The target is the UPF0102 protein SAMN05880556_103358 from Alphaproteobacteria: MRARSNWGREAVGKTRNRIDRRRAERLGRLAELACRLVLWLKGYRILATRLRLPVGEIDIIAAKGRVLAVVEVKARASLPQALAALPQTSWRRRHAAISHFVARRPHLGHHAIRFDLMVVLPRRLPRHIKDVWRLEN

The starting binder is a nanobody (VHH): QVQLQESGGGLVQPGGSLRLSCAASGSTGGLLASGWYRQAPGKQRELVAAILFLGLTDYADSVKGRFTISRDNAKNTVYLQMNSLKPEDTAVYYCTAVDPRRQKKYWGQGTQVTVSS

Backbone model:
Amino acid sequence: MRARSNWGREAVGKTRNRIDRRRAERLGRLAELACRLVLWLKGYRILATRLRLPVGEIDIIAAKGRVLAVVEVKARASLPQALAALPQTSWRRRHAAISHFVARRPHLGHHAIRFDLMVVLPRRLPRHIKDVWRLEN
Amino acid sequence: QVQLQESGGGLVQPGGSLRLSCAASGSTGGLLASGWYRQAPGKQRELVAAILFLGLTDYADSVKGRFTISRDNAKNTVYLQMNSLKPEDTAVYYCTAVDPRRQKKYWGQGTQVTVSS
Repeated sequence: MRARSNWGREAVGKTRNRIDRRRAERLGRLAELACRLVLWLKGYRILATRLRLPVGEIDIIAAKGRVLAVVEVKARASLPQALAALPQTSWRRRHAAISHFVARRPHLGHHAIRFDLMVVLPRRLPRHIKDVWRLEN
Repeated sequence: QVQLQESGGGLVQPGGSLRLSCAASGSTGGLLASGWYRQAPGKQRELVAAILFLGLTDYADSVKGRFTISRDNAKNTVYLQMNSLKPEDTAVYYCTAVDPRRQKKYWGQGTQVTVSS
């Protein structure tokens, strides 16, 4: 509703903000594509991308052998910046989403779920960091 | 459908060089990533070099500084330049390529590289 009322008074600043959002979305899609390509080259099978459920969201679900990798993708200027963002990631939402996903797919019930981070850095292949989070007891 | 054909393997002395080629034919327009795997006898297959469609590359630590992956888009061919070869580089080398839109990964037949006196 508010978006329609704003169109009649659009300022130059609002147009620049829309261009910035489109650029950020494109960069995010390219980052996710690069991650999928690396995972495919590493032998993973991609089961889903950009899963969004009321209970949670996952960027990439990939399988290799008996591992089901729940992958979070972060595009950052440096590895320290990406690692500093880990505490703010809602891994419980990723856990809820993968639980929902597996519950409807019995053939996945024997896989060990692993939570991974893939960091997309400027002009480098994505860095794949395995097993970055576990559900606490 | 895509076919990958490797060439350029052979016998070489330690310290020597070889260039492997992987020519792609068929429906190649969707290939966005390529790589070279190798498998020595009794060992698991390992990814030694990768190249994405934007030219980004990465290498296994064991070959960094000695191997270079490159792509000639006009010829639909990916190369692996192997310099300063060591006996531990002896393996069958496999080319692979990925088409994410078709959700397909393709393999070549393999080419033998033997580094021995």

The site consists of a largely hydrophobic target helix, which presents L33, A34, L37, W40 and L41, and a neighbouring target loop running from R123 to P126. The binder meets the helix with all three CDRs and with framework residues Y37 and L47, while CDR2 also reaches the loop. Numbering is sequential along each chain and follows no antibody scheme.

All structures and binding effects here come from computation, and none has been measured. Each round makes a pair of substitutions in the current lead, meaning the best binder so far.

Round 1 tries T57->M and P100->Y on the starting design. T57 in CDR2 only grazes target L125, while P100 in CDR3 rests on target L37. Predicted affinity is lower, so the starting design stays. The variant has no reliable modelled pose, which leaves the cause open.

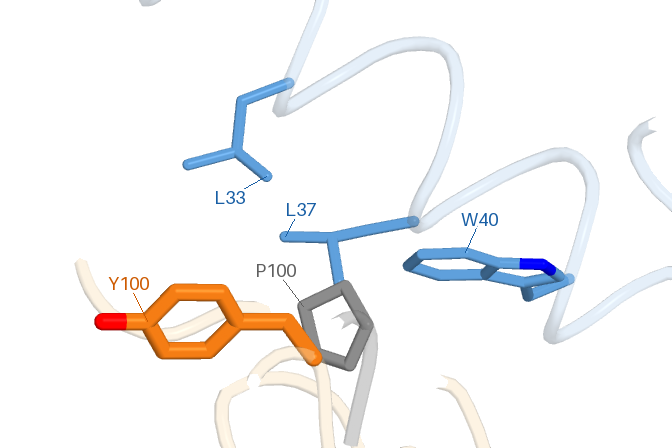
P100->Y near target L33, L37 and W40, with the old side chain in gray, the new one in orange and target residues in blue. These views use one predicted model apiece and draw its polar contacts as dashes; the text counts only contacts that most of the models share.

Round 2 pairs P100->Y with L32->A. P100 sits against target L37, and L32 in CDR1 against target L33 and L37. Computed binding goes down sharply, and the pair is dropped. No dependable pose emerges, but trimming leucine to alanine plausibly removes hydrophobic contact with the helix.

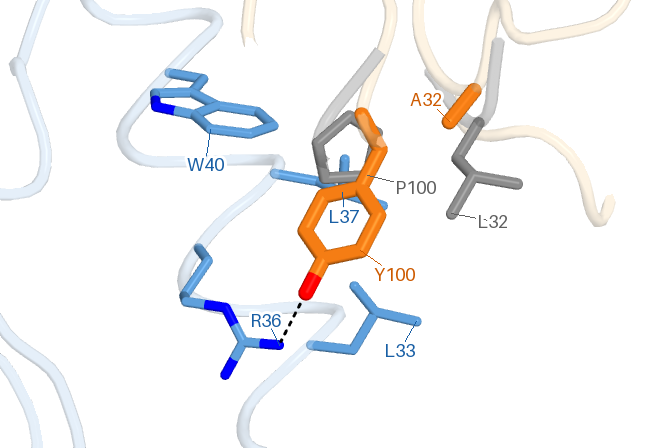
P100->Y and L32->A beside target L33, R36, L37 and W40.

In round 3, D58->M changes a CDR2 residue lying against target L125, and Q103->V changes a CDR3 residue lying against target W40. The predicted effect is strongly negative, and neither is kept. The variant cannot be placed with confidence, though the result suggests that a hydrophobic neighbour is not reason enough to replace a polar side chain.

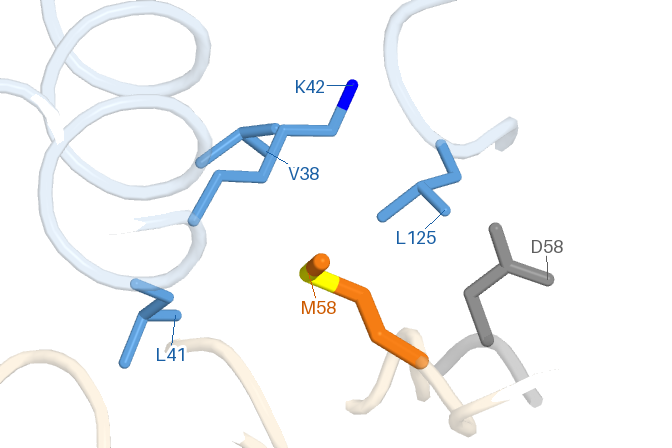
D58->M with target V38, L41, K42 and L125.

Round 4 combines L56->Y and D99->S. L56 in CDR2 leans on target R123 and L125, and D99 in CDR3 just brushes target W40. Predicted affinity falls a long way, leaving the current lead unchanged. The pose is uncertain. Tyrosine may be too bulky beside the target loop, or the aspartate may help shape CDR3.

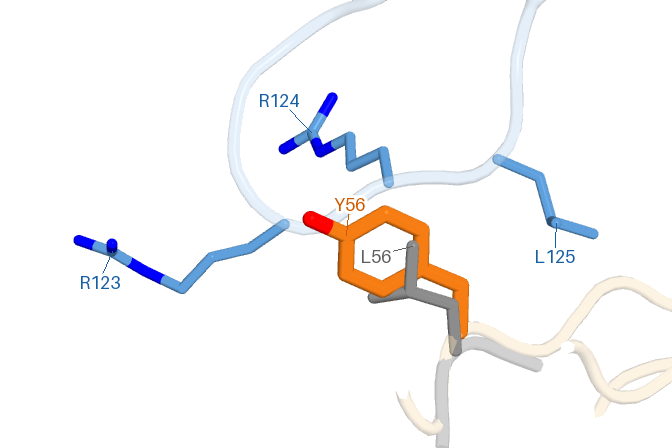
L56->Y next to target R123, R124 and L125.

Round 5 uses D99->S again, now with P100->T, replacing the residues that skim target W40 and contact target L37, respectively. The pair is predicted to be very damaging and is discarded. There is no trustworthy structure to inspect, but changing adjacent residues, one a backbone-restricting proline, could alter the conformation of CDR3.

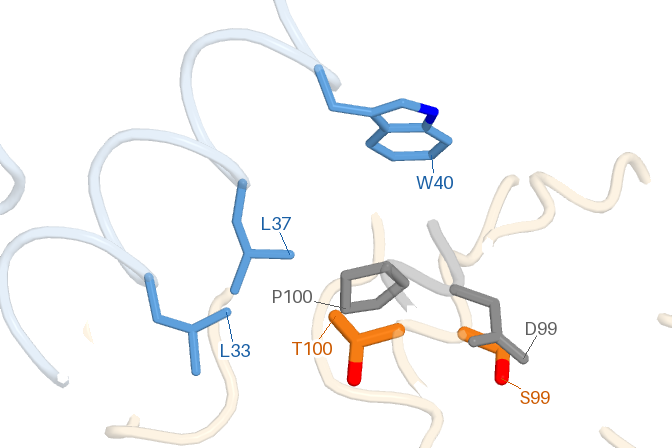
P100->T and D99->S alongside target L33, L37 and W40.

Round 6 introduces G35->W and F53->V. G35 in CDR1 hardly reaches target L41, whereas F53 in CDR2 covers target L33 and L37. Predicted affinity is much lower, so the starting design remains the current lead. With no settled pose, I can only infer crowding by the tryptophan, lost coverage from the phenyl ring, or both.

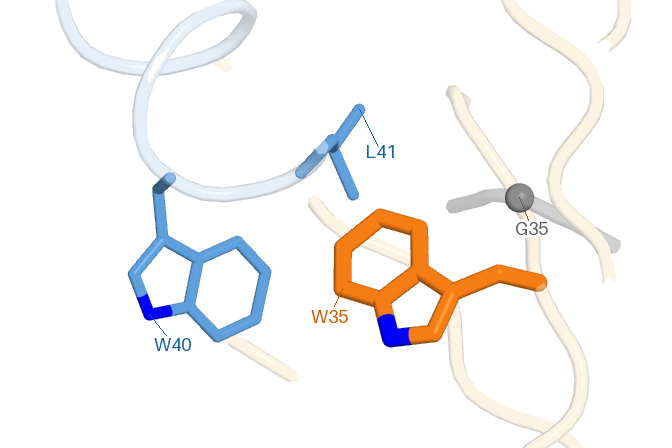
G35->W shown with target W40 and L41.

Round 7 makes Q103->K and K105->L in CDR3. Q103 lies against target W40. K105 touches target L41 and hydrogen-bonds to the backbone of target W40 and L41. Predicted affinity rises, and this variant becomes the current lead.

The new K103 keeps the contact with target W40. L105 stays on target L41 without the hydrogen bonds, and binder V98 now also reaches target L37. Leucine may suit this greasy surface well enough to outweigh the lost bonds, and lysine's long aliphatic stem can lie along an indole ring. Either substitution could be responsible.

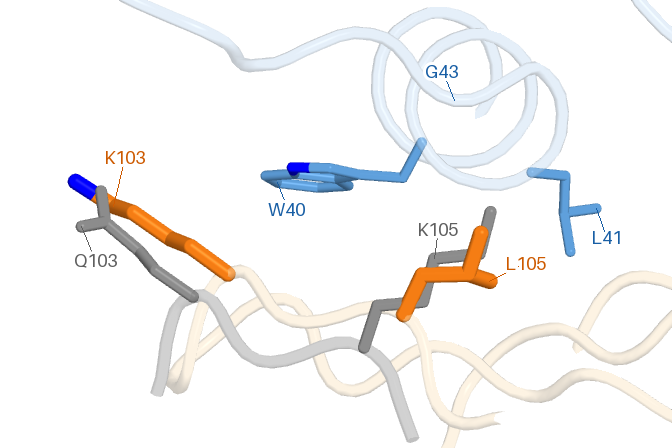
K105->L and Q103->K near target W40, L41 and G43.

Round 8 makes G29->S and S34->W in CDR1. G29 has no persistent contact with the target, and S34 has only a marginal one with target L41. Computed binding goes up, and both substitutions are carried forward. S29 still has no lasting target contact and W34 still only grazes target L41, so the contacts do not explain the gain. An effect on the shape of CDR1 is possible.

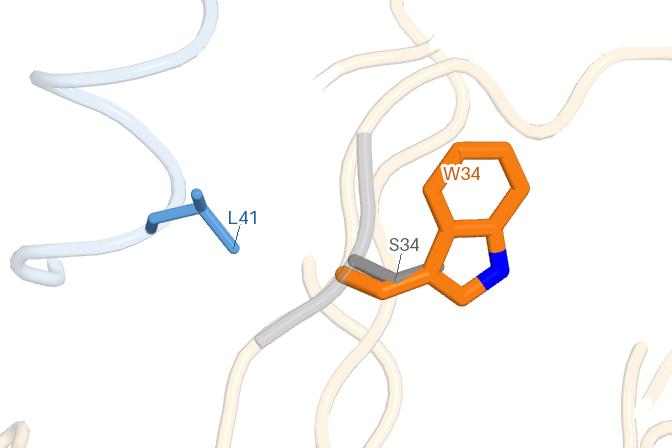
S34->W shown with target L41.

Round 9 tests L32->F and V98->Y. In the current lead, L32 touches target L37, and V98 in CDR3 nestles among target L37, W40 and L41. The predicted effect is large and negative, so both are dropped. No convincing pose results. Valine already meets the helix closely, and an aromatic ring may not fit in its place.

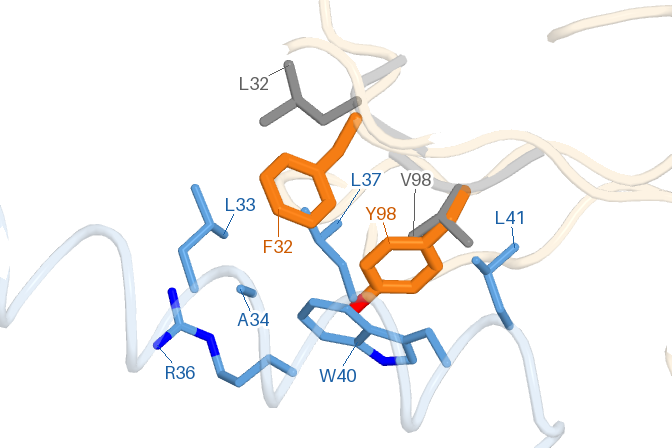
V98->Y and L32->F overlaid on the earlier design's pose, near target L33, L37, W40 and L41.

In round 10 the substitutions are L52->W and V98->L. L52 in CDR2 spans target A34 and L37 on the helix and target L125 on the loop, while V98 meets target L37, W40 and L41. Predicted affinity falls steeply, and the current lead stands. The binding geometry is unresolved, but both side chains grow, so crowding is a reasonable guess.

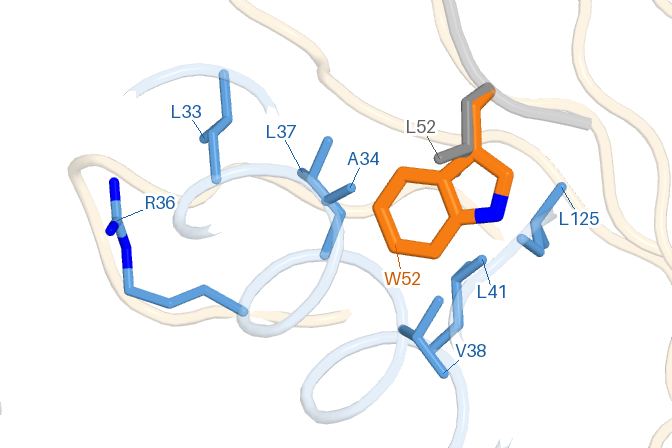
L52->W superimposed on the earlier design's pose, among target A34, L37, V38 and L125.

Round 11 brings L56->P and P100->E. At this stage L56 lies along target R123, R124 and L125, and P100 touches target L33, L37 and W40. The pair is predicted to be advantageous and joins the current lead.

P56 keeps the same loop contacts. E100 rests against target R36 and W40 and forms a salt bridge with that arginine, while binder L52 loses its contact with target L37. A charge pair at the edge of a hydrophobic patch is an appealing explanation, but proline may also stiffen CDR2, and this round cannot separate the two.

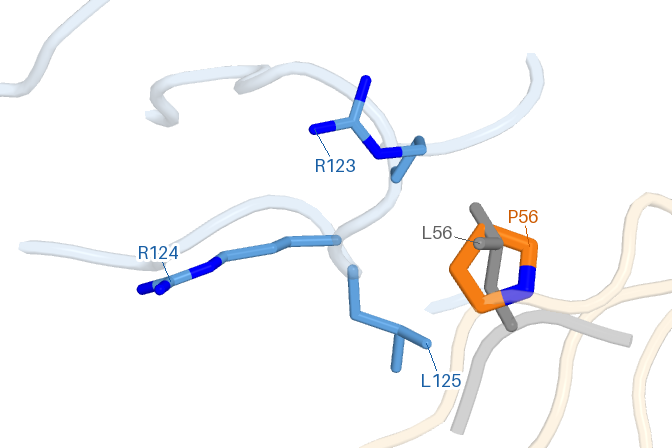
L56->P beside target R123, R124 and L125.

Round 12 applies L32->H and E100->L. L32 contacts target L37, and E100 has its salt bridge to target R36 and its contact with target W40. Computed binding goes down markedly, and neither is retained.

H32 still touches target L37. L100 meets target L33 and W40, but the salt bridge is gone. Binder L105, which by now rests on target W40 in the current lead, loses that contact. The missing charge pair probably matters, although a more polar residue at binder position 32 could also be costly.

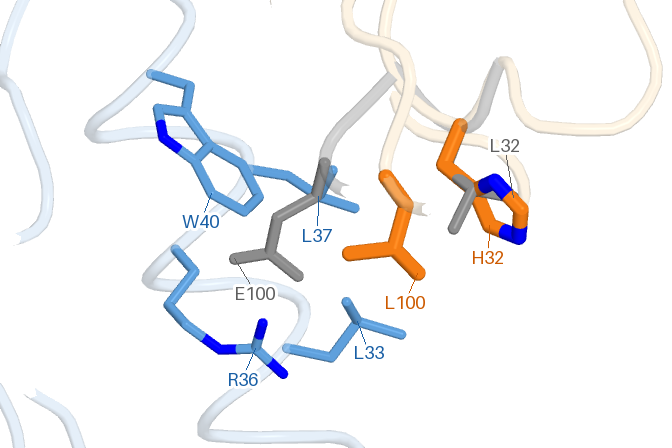
E100->L and L32->H with target L33, R36, L37 and W40.

Round 13 tries G35->V and L52->V. G35 is barely within reach of target L41, and L52 sits against target A34 and L125. Predicted affinity is far lower, so the pair is set aside. The pose is unreliable. Both rounds that add a side chain at binder position 35 fare badly, hinting at limited room, but the shorter valine at 52 may also fail to span helix and loop.

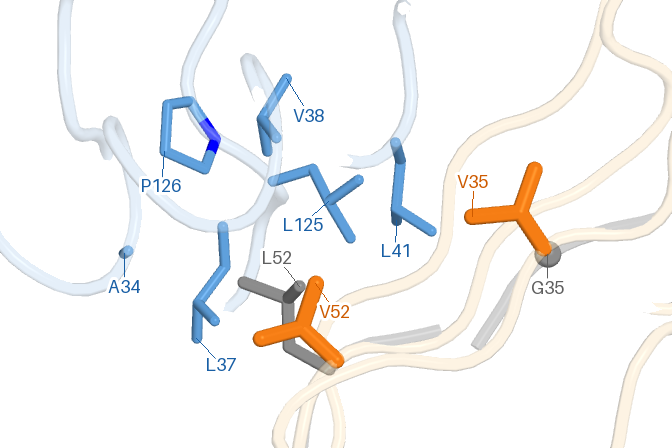
L52->V and G35->V laid onto the earlier design's pose, near target A34, L41 and L125.

Round 14 combines V98->L with K103->F. V98 contacts target L37, W40 and L41, and K103 lies on target W40. This is predicted to be highly damaging, and the current lead is kept. No clear pose is available. Every variant enlarging V98 has done much worse, which suggests a tight fit, though each carries a second substitution.

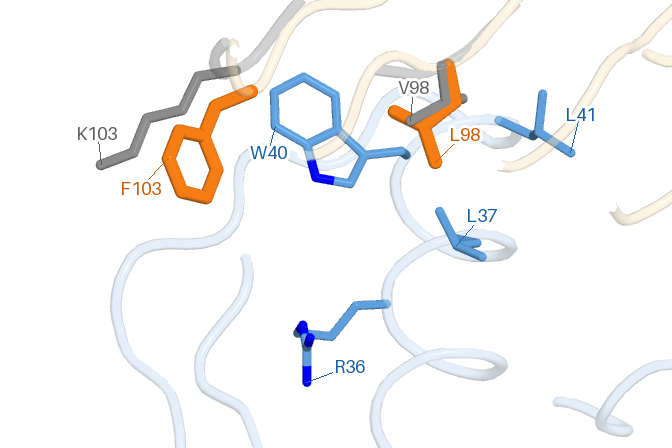
V98->L and K103->F placed on the earlier design's pose, with target R36, L37, W40 and L41.

Round 15 makes A33->Q and L105->F. A33 in CDR1 tucks against target L37 and L41, and L105 against target W40. Predicted affinity falls heavily, and neither goes forward. The new contacts cannot be read with confidence. Glutamine would plausibly force a larger, polar group between the target leucines, and the phenylalanine may add a clash of its own.

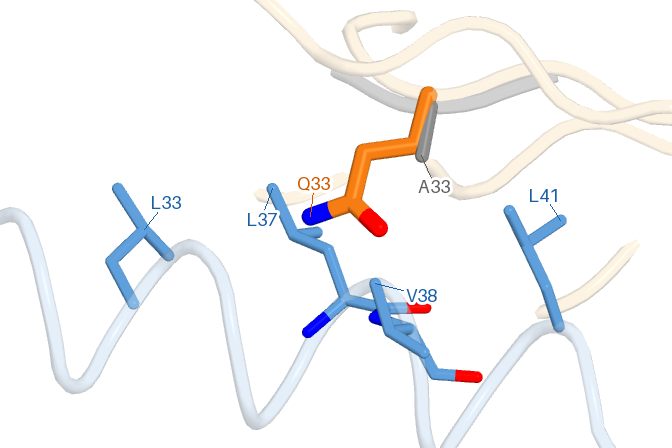
A33->Q overlaid on the earlier design's pose, beside target L33, L37, V38 and L41.

Round 16 pairs L32->V with the reversion P56->L. L32 touches target L37, and P56 runs along target R123, R124 and L125. The predicted effect is strongly negative, so the current lead holds.

V32 keeps target L37, while L56 contacts target R123 and L125 but not R124. Binder L52 regains target L37, yet CDR3 loosens: V98 loses target L37, E100 no longer packs against target R36, and L105 leaves target W40. Changes in CDR1 and CDR2 seem to alter how the whole binder sits, though the blame cannot be put on either alone.

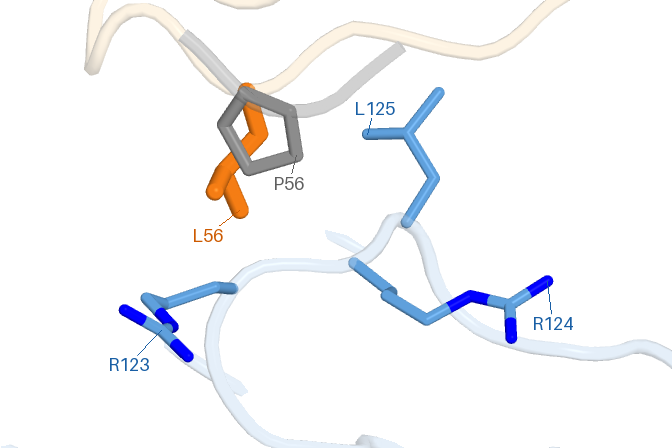
P56->L next to target R123, R124 and L125.

Round 17 tests the reversion W34->S together with K103->E. W34 lightly brushes target L41, and K103 rests on target W40. Computed binding goes down by a wide margin, and the variant is dropped.

The binder adopts a different pose, in which S34 has no stable target contact. E103 forms salt bridges with target K42 and K130, lies against target H128 and K130, and makes a backbone-to-backbone hydrogen bond with the latter. These attractive-looking interactions apparently do not make up for leaving the earlier arrangement.

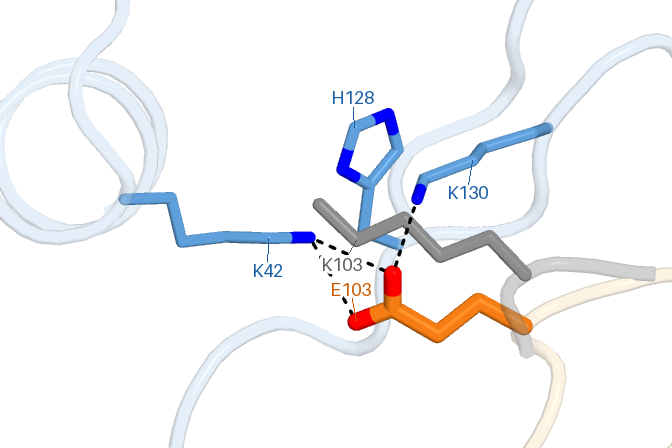
K103->E with target K42, H128 and K130, the old binder laid onto the new pose.

Round 18 introduces A33->M and E100->Y. A33 sits against target L37 and L41, while E100 pairs with target R36 and touches target W40. Predicted affinity is much lower, and both are rejected.

M33 extends to target V38 and L125 as well as L37 and L41. Y100 touches only target L33, with no salt bridge. Binder L52 loses target A34, F53 loses target L37, and L105 loses target W40. Methionine may gain its contacts by displacing its neighbours, and the loss of the charge pair echoes round 12.

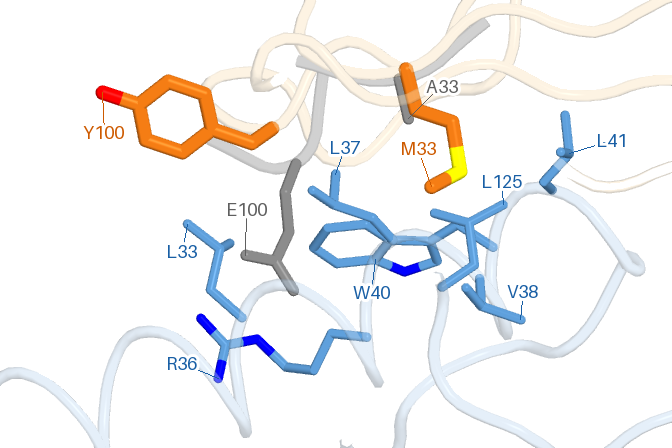
A33->M and E100->Y among target L33, R36, L37, V38, W40, L41 and L125.

The best design overall is the one from round 11, carrying G29->S, S34->W, L56->P, P100->E, Q103->K and K105->L. Its predicted affinity is far higher than that of the starting design, and its interface is modelled with confidence.

Its sequence is: QVQLQESGGGLVQPGGSLRLSCAASGSTSGLLAWGWYRQAPGKQRELVAAILFLGPTDYADSVKGRFTISRDNAKNTVYLQMNSLKPEDTAVYYCTAVDERRKKLYWGQGTQVTVSS

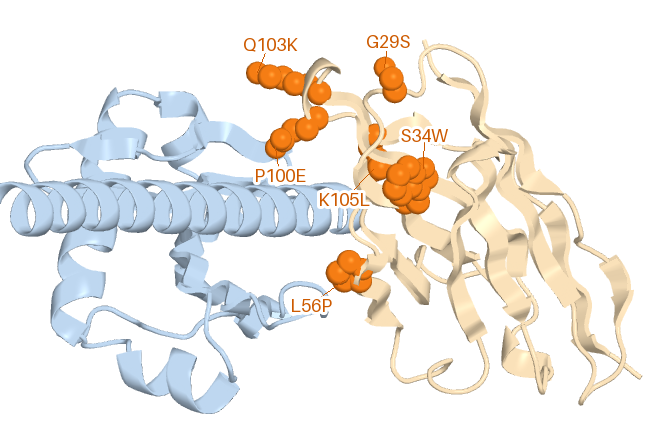
The whole final complex, with the target in pale blue, the binder in pale orange and side chains that differ from the start as orange spheres.

For this target, the predictions favor a closely fitted hydrophobic face over target L33, L37, W40 and L41. On the binder, that means leucine at 32, small residues at 33 and 35, phenylalanine at 53 and a compact valine at 98. Framework L47 rests on target L41, and Y37 hydrogen-bonds to its backbone, though neither is varied here. Binder L52 links the helix to the target loop, which binder P56 and D58 also contact.

Around that core, the predictions favor glutamate at binder position 100 to pair with target R36, and lysine at 103 and leucine at 105 against target W40. Binder S29 and W34 are favored as a pair, without a clear role at the interface. Since all substitutions come in pairs, each single-position preference is an inference. The predictions argue against adding bulk at binder positions 33, 35 or 98, replacing the leucines at 32 or 52, exchanging E100 for an uncharged residue, or putting an acid at 103.